Target, a heavy-metal-associated domain-containing protein from a Chloroflexota bacterium: MDRIELPVGGVTCGGCAGRVSKALLAVPGVTTALVNDDRSQVTIEGAALERHVLVSAIQDAGYQVLAPTMIALGADDGASCCGGSSEGCC

Starting antibody Fv, numbered sequentially along each chain: VH: QVQLQESGGGLVQPRGSLKLSCAASGFTFSNHNMNWVRQAPGKGLEWVARIFKKSYNLATYYADSVRDRFTISRDDSQSMLYLQMNNLKTEDTGIYYCVRDEEIIPGSYWGQGTTLTVSS VL: DIQLTQSPSSLAVSAGEKVTMNCKSSQNLLVSYLNQAKLAWYRQKPGQSPKLLIYWATDRASGVPDRFTGSGSGTDFTLTISSVQAEDLAVYYCKQWASGQTFGGGTKLEIK

Predicted starting complex, target first:
Amino acid sequence: MDRIELPVGGVTCGGCAGRVSKALLAVPGVTTALVNDDRSQVTIEGAALERHVLVSAIQDAGYQVLAPTMIALGADDGASCCGGSSEGCC
Amino acid sequence: QVQLQESGGGLVQPRGSLKLSCAASGFTFSNHNMNWVRQAPGKGLEWVARIFKKSYNLATYYADSVRDRFTISRDDSQSMLYLQMNNLKTEDTGIYYCVRDEEIIPGSYWGQGTTLTVSS
Amino acid sequence: DIQLTQSPSSLAVSAGEKVTMNCKSSQNLLVSYLNQAKLAWYRQKPGQSPKLLIYWATDRASGVPDRFTGSGSGTDFTLTISSVQAEDLAVYYCKQWASGQTFGGGTKLEIK
Repeated sequence: MDRIELPVGGVTCGGCAGRVSKALLAVPGVTTALVNDDRSQVTIEGAALERHVLVSAIQDAGYQVLAPTMIALGADDGASCCGGSSEGCC
Repeated sequence: QVQLQESGGGLVQPRGSLKLSCAASGFTFSNHNMNWVRQAPGKGLEWVARIFKKSYNLATYYADSVRDRFTISRDDSQSMLYLQMNNLKTEDTGIYYCVRDEEIIPGSYWGQGTTLTVSS
Repeated sequence: DIQLTQSPSSLAVSAGEKVTMNCKSSQNLLVSYLNQAKLAWYRQKPGQSPKLLIYWATDRASGVPDRFTGSGSGTDFTLTISSVQAEDLAVYYCKQWASGQTFGGGTKLEIK
């Protein structure tokens, strides 16, 4: 059982957090993908986890994985939530 | 517009082999996980196999009923999905659907299917 | 192995009536921190391939009319059609993707 924590950017609301979690749950071997309350970090649990695959999943969903000290500077890394989209953005 | 066109079905004898193809168009094929789902005549749906997109290491998964006999593969440069079926059994008879997953939406689009008949 | 049991196996209703059909999972499909379950509903009209209606138990797929509603969150799930129309004649399948992928046996809806 592997556990990886990734700092994330562009996760601006609860809808975005859900989207990140669902994208990671679609990765083979992932069993848990919990975004923390302030949406700065996701904790991923599973088997045979590979960091680069998890990073790719977050990026493909339209969000960013930050360097460990970059969370406070994530304003430039943030994606704005879409309004009124049928795709379910925050 | 999204299209999935299956082909390669036909009549095969037991223990024979056949390769199904699915041509994809209207979307970026390499960004999607792909599946085969089958339906025996007059029966329900059975998931057969899945291949993940390249960024997920092209991981493959199979139903127990087809493991070690079927091989799912893809060619992203030609937007093609394949199912190589070996050691075919009469219970493999049915319509085979090519099925696309969207990121968080499983089974978002289905082709029209191709028919496999395994009969003596 | 997660088994999905659909009920009833068939039913017939008049156009305009409300229909409910059920899917019961042998295991909990809920992702607690999302408050959503790994369950989908598909419609298969006669002679056609299946079409996605509902995913994550409650989310309507693009282009699916508002009369289709999914509910449930653990092991018991319901697809509701609020006012059945003639084109709703079909077999409806639930599917889980929490562990492998499995489909229910289907519910056949007929219009009187």

All structures and binding effects described here are predicted by computation rather than measured.

## Variant 1: an acid in CDR-L1

Light-chain Y33D appears, in the model, to impair binding severely. The tyrosine lies against target T32, A33 and L34 and hydrogen-bonds to the A33 backbone. Aspartate yields no reliable pose, perhaps because it is too short and too charged to cover this strand.

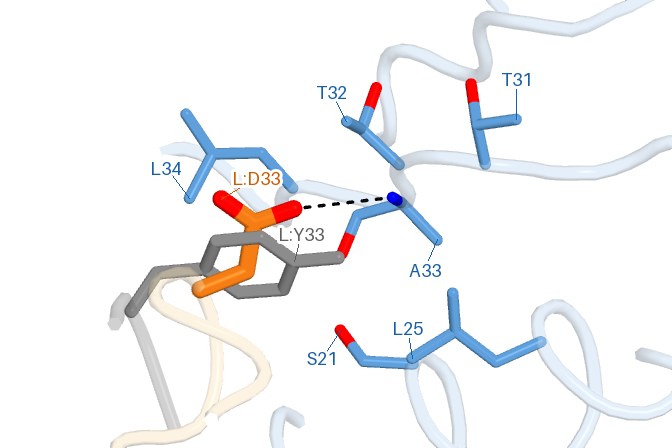
Light-chain Y33D near target T32, A33 and L34, with the old side chain gray, the new one orange and the target blue. Each close-up shows one of several predicted models, with close polar atoms joined by dashes; the text follows the consensus of the predictions, so the two can differ.

## Variant 2: three smaller side chains

Heavy-chain N57S + light-chain Q36A + W56N, compared with the starting design, is predicted to reduce affinity sharply. Originally N57 hydrogen-bonds to target E50, while Q36 hydrogen-bonds to target K22 and W56 rests against that lysine. The variant cannot be placed confidently, and no swap can be singled out.

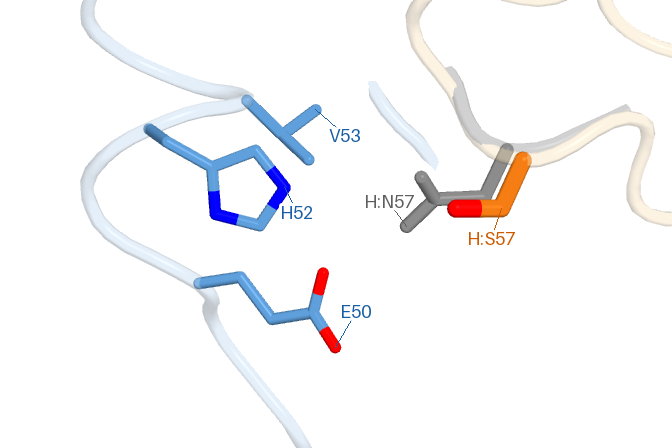
Heavy-chain N57S, laid onto the earlier pose, near target E50, H52 and V53.

## Variant 3: a hydroxyl for a methyl

On a first computed look, light-chain V31T seems to hurt binding badly. The valine only grazes target L25, and threonine leaves the pose uncertain. Polarity may be unwelcome beside leucine, but so faint a contact hardly explains the loss.

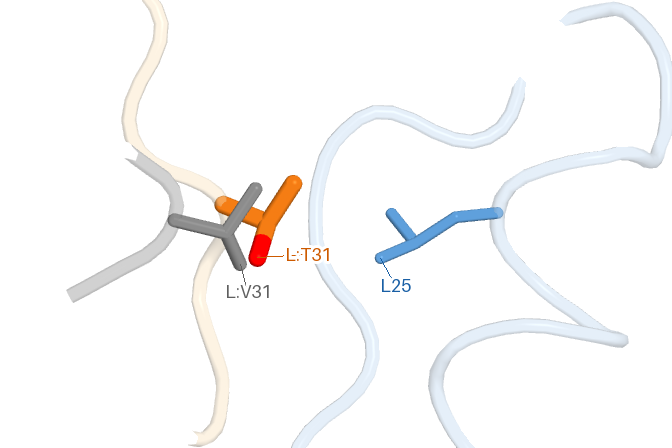
Light-chain V31T near target L25.

## Variant 4: removing a hydroxyl

The predicted affinity conferred by light-chain Y33F trails that of the starting design. Phenylalanine still covers target T32, A33 and L34 and adds L25, but the backbone hydrogen bond disappears, and light-chain L34 loses target G18. The hydroxyl probably helps seat the loop.

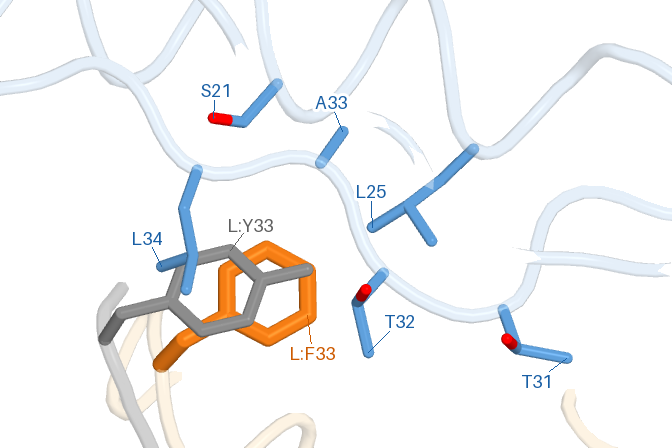
Light-chain Y33F near target L25, T32, A33 and L34.

## Variant 5: CDR-H2 and CDR-L1

For heavy-chain S55R + Y56Q + light-chain K38T, the model expects binding to fall steeply. Where serine skimmed the surface, arginine hydrogen-bonds to target S56 and Q59 and forms a salt bridge with D60. However, glutamine keeps only V53 of the tyrosine's nonpolar patch on target V27, P28, V53 and A57, and threonine loses the lysine's faint touch on L25. The new polar contacts evidently do not compensate.

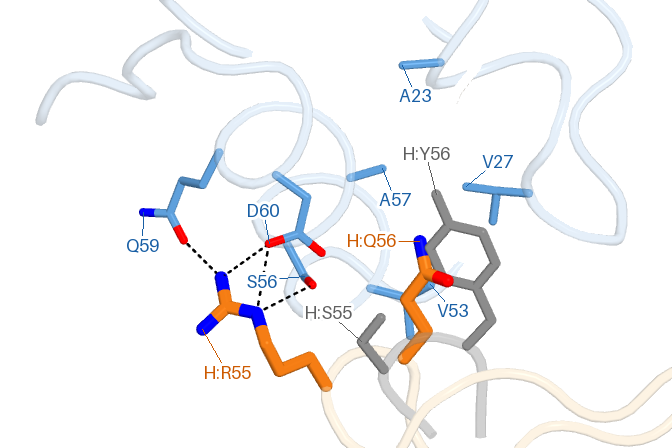
Heavy-chain Y56Q + S55R near target V27, V53, S56, Q59 and D60.

## Variant 6: an amide in CDR-L1

Light-chain L34N appears to weaken predicted binding greatly. Leucine nestles against G18, S21 and K22 on a target helix, whereas asparagine gives no dependable pose. The surface exposed by a glycine plausibly favors a nonpolar partner.

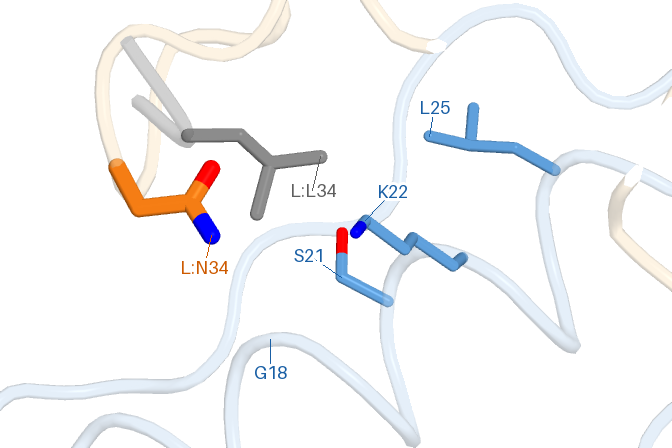
Light-chain L34N near target G18, S21 and K22.

## Variant 7: removing a charge

Light-chain K38M, compared with the starting design, is predicted to enhance affinity. Lysine scarcely meets target L25, while methionine packs against it, probably because it offers similar reach without a charge to bury. This becomes the best design so far.

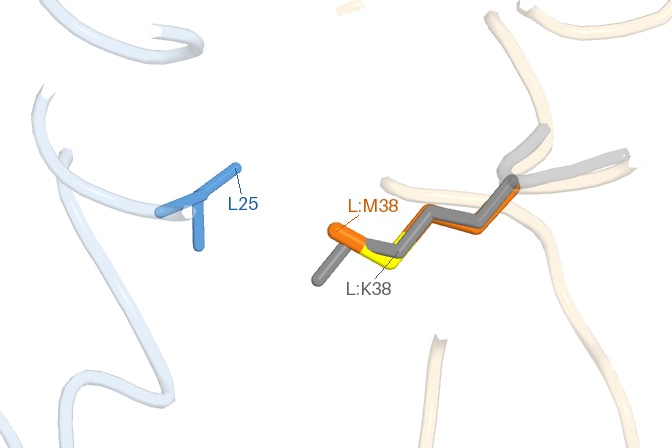
Light-chain K38M near target L25.

## Variant 8: trading aromatics

By computation, heavy-chain F52Y + Y56F + light-chain A98E seems about binding-neutral. Position 52 still meets target P28, position 56 keeps its whole patch, and position 98 makes no lasting contact either way. The rings seem to matter more than their hydroxyls here. The swaps are not kept.

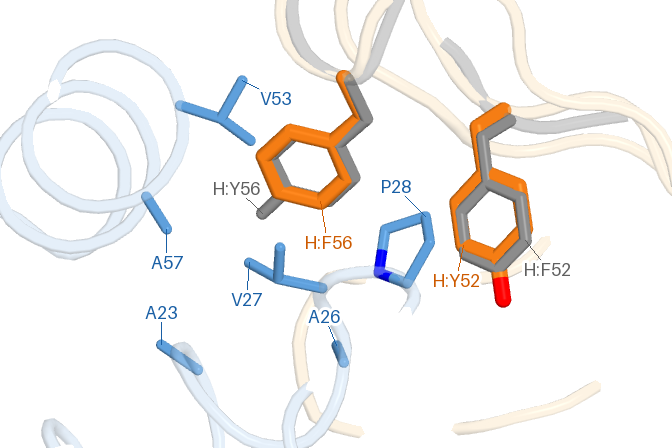
Heavy-chain Y56F + F52Y near target V27, P28, V53 and A57.

## Variant 9: CDR-H3 and CDR-L1

The modelled affinity conferred by heavy-chain E103P + I104F + light-chain L34E falls far short of the best design so far. Beforehand, E103 sits near the like-charged target D60, I104 leans on target K22, and the leucine covers the same helix. No trustworthy pose emerges. The light-chain swap is one suspect, since asparagine there also fares poorly.

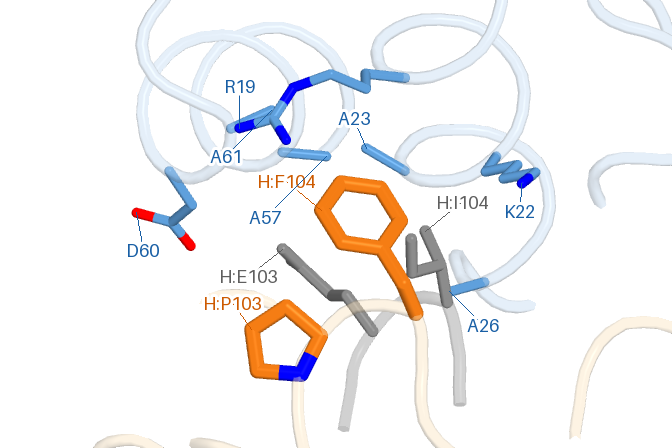
Heavy-chain I104F + E103P near target R19, K22, D60 and A61.

## Variant 10: three swaps in CDR-H3

For heavy-chain E102D + E103V + S108L, the model expects binding to rise. E103 pairs with target R19 in the starting design, but in the K38M background it lies close to the acidic D60. Valine removes that repulsion and packs against target A23 and A61. Positions 102 and 108 have no stable contact before or after, so valine is the likeliest contributor, though it is not tested alone. All three swaps carry forward with light-chain K38M.

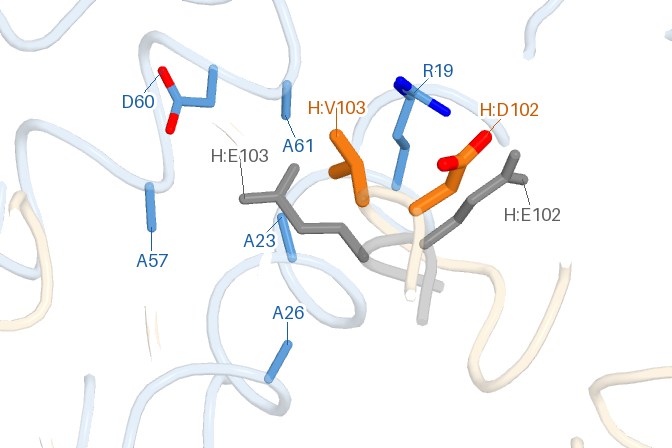
Heavy-chain E103V + E102D near target R19, A23, D60 and A61.

## Variant 11: a short branch in CDR-L1

Light-chain Y33V appears, computationally, to impair binding heavily. Valine reaches only target L34, giving up T32, A33 and the hydrogen bond, and heavy-chain Y56 slips off target P28. Nonpolar character alone seems insufficient.

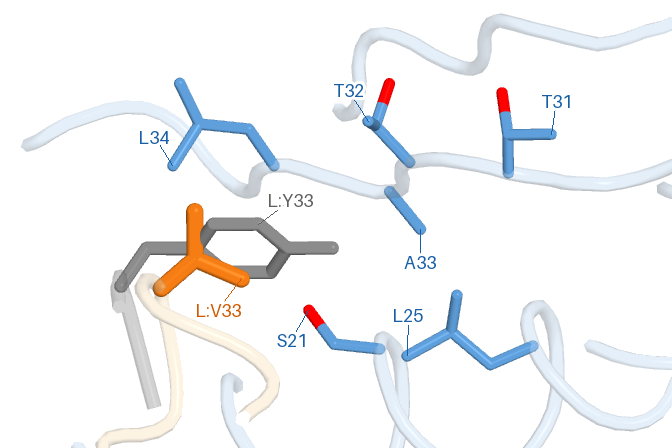
Light-chain Y33V near target T32, A33 and L34.

## Variant 12: redistributing bulk

Heavy-chain I104H + light-chain Y33A + L34F, compared with the best design so far, is predicted to reduce affinity drastically. I104 now spans target R19, K22 and A23, while the two light-chain residues cover the strand and helix. The variant has no convincing pose. Losing the tyrosine could suffice, so the other swaps cannot be judged.

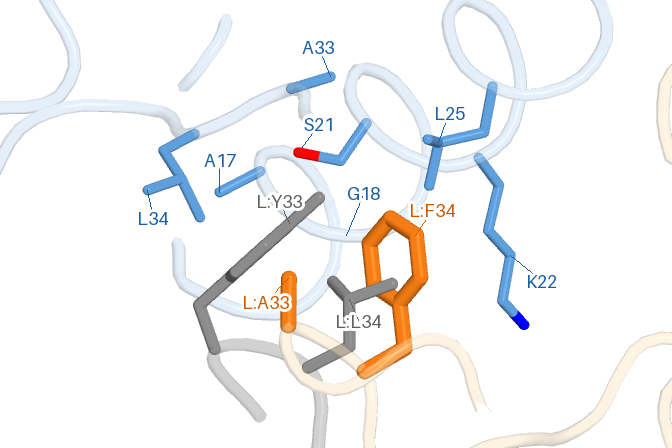
Light-chain L34F + Y33A near target G18, S21, K22, A33 and L34.

## Variant 13: a ring for a serine

In the prediction, heavy-chain S55W seems to hurt binding greatly. In the best design so far, the serine hydrogen-bonds to target S56, and tryptophan trades this for packing against D60. A bulky ring is probably a poor match for this polar spot.

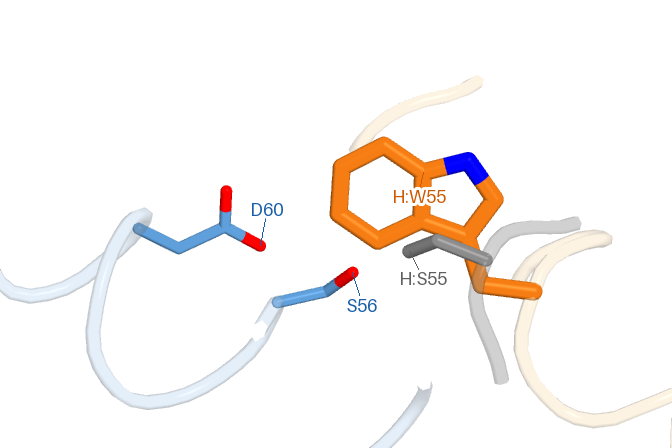
Heavy-chain S55W near target S56 and D60.

## Variant 14: a longer branch in CDR-L1

The computed affinity conferred by light-chain Y33L trails that of the best design so far by a wide margin. Like valine, leucine touches only target L34 and makes no hydrogen bond, suggesting that these branched shapes cannot lie along the strand.

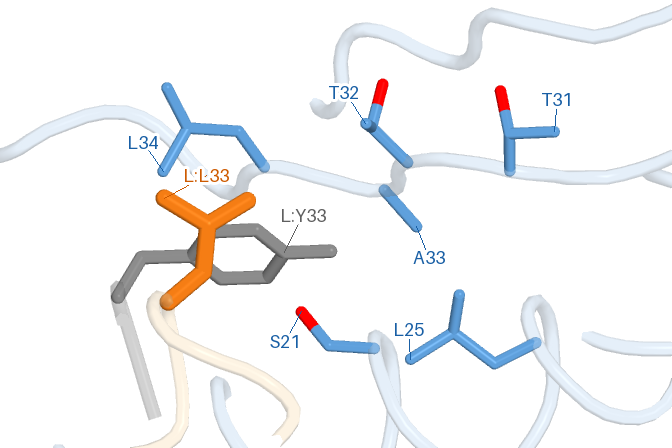
Light-chain Y33L near target T32, A33 and L34.

## Variant 15: a flexible side chain

For light-chain Y33M, the model expects binding to fall. Methionine keeps target T32, A33 and L34 but not the hydrogen bond. Elsewhere, heavy-chain V103 gains target D60 and light-chain V31 loses target L25. As with phenylalanine, covering the strand seems to limit the damage.

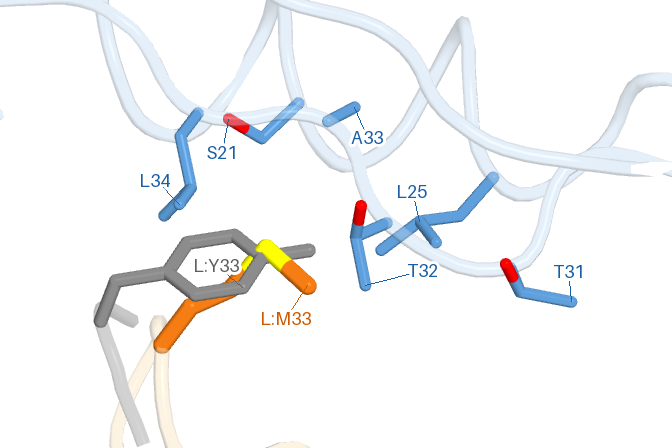
Light-chain Y33M near target T32, A33 and L34.

## Variant 16: moving tyrosines

Heavy-chain F52Y + I104Y + light-chain Y33A appears to lower predicted binding markedly. Y52 stays on target P28, and Y104 gives up A23 but keeps R19 and K22, adding a hydrogen bond to R19. Alanine loses steady contact with the target, and light-chain V31 leaves target L25. The uncovered strand is the likeliest cause.

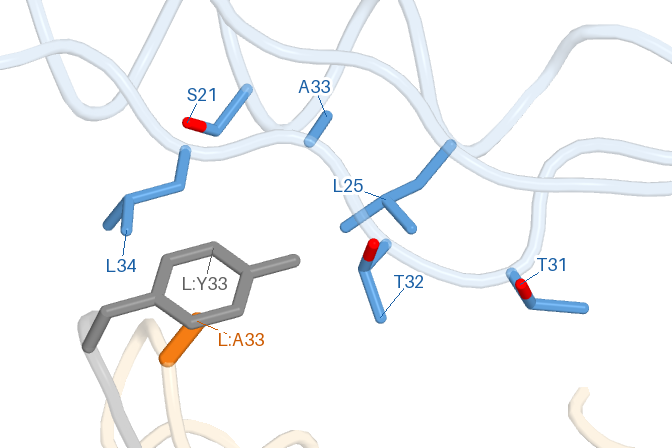
Light-chain Y33A near target L25, T32, A33 and L34.

## Variant 17: a larger ring in CDR-H2

Heavy-chain Y56W, compared with the best design so far, is predicted to enhance affinity. Tryptophan retains target V27, P28, V53 and A57, extends to A26 and hydrogen-bonds to S56, while heavy-chain V103 gains target D60. The broader ring probably fills this nonpolar patch more completely. The swap is kept.

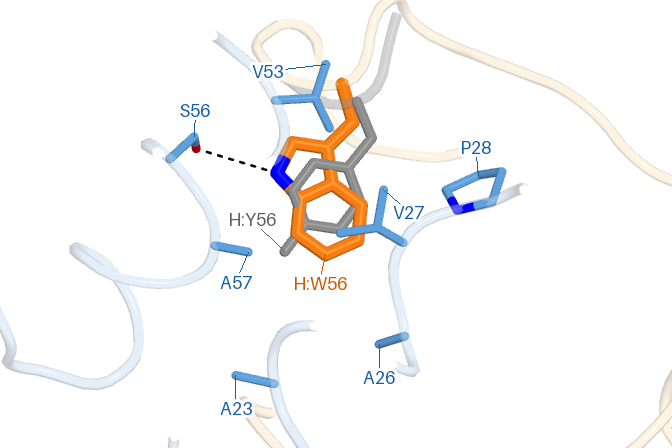
Heavy-chain Y56W near target A26, V27, P28, V53, S56 and A57.

## Variant 18: swaps in three loops

As modelled, heavy-chain F52Y + I104P + light-chain Y33L seems to hurt binding severely. Y52 keeps target P28, but proline retains only K22 of the isoleucine's helix contacts, and leucine again reaches only target L34. Heavy-chain V103 shifts from target D60 and A61 to A26. Y33L is already costly alone, so the proline's share is unclear.

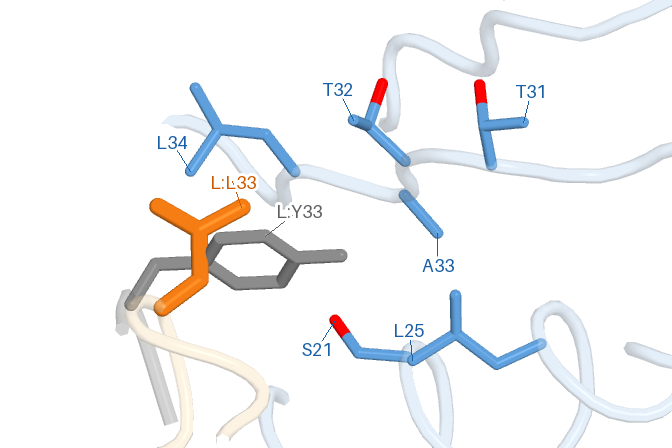
Light-chain Y33L near target T32, A33 and L34.

## What the predictions favor

The best design overall is variant 17, combining heavy-chain Y56W + E102D + E103V + S108L with light-chain K38M. It is predicted to bind far better than the starting design, with a confidently modelled interface.

Final sequence: VH: QVQLQESGGGLVQPRGSLKLSCAASGFTFSNHNMNWVRQAPGKGLEWVARIFKKSWNLATYYADSVRDRFTISRDDSQSMLYLQMNNLKTEDTGIYYCVRDDVIIPGLYWGQGTTLTVSS VL: DIQLTQSPSSLAVSAGEKVTMNCKSSQNLLVSYLNQAMLAWYRQKPGQSPKLLIYWATDRASGVPDRFTGSGSGTDFTLTISSVQAEDLAVYYCKQWASGQTFGGGTKLEIK

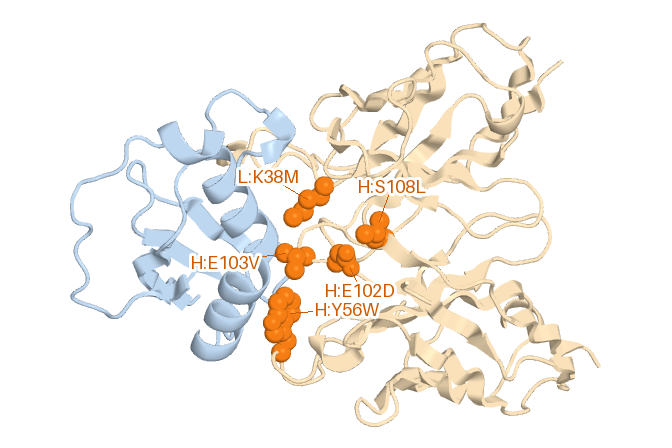
The final complex, with the target pale blue, the binder pale orange and the changed side chains as orange spheres.

The predictions favor tyrosine at light-chain 33, where it both covers the target's T32–L34 strand and hydrogen-bonds to its backbone. Every replacement tried does worse, with phenylalanine and methionine costing least. Nearby, they favor nonpolar light-chain side chains: V31 and M38 against target L25, and L34 against the helix at G18–K22.

On the heavy chain, they favor a large aromatic at 56 over the target's A26–P28, V53 and A57, with small, polar S55 beside it and a ring at 52 on target P28. Valine at 103 and isoleucine at 104 suit the neighboring helices.

The remaining contacts are retained but never tested singly. Light-chain Q36, W56 and D59 surround target K22, while heavy-chain K53, N57 and Y61 meet target D60, E50 and P28, respectively.

The predictions argue against polar swaps at light-chain 31 and 34, short or branched replacements at light-chain 33, bulk at heavy-chain 55 and, less certainly, an acid at heavy-chain 103 near target D60.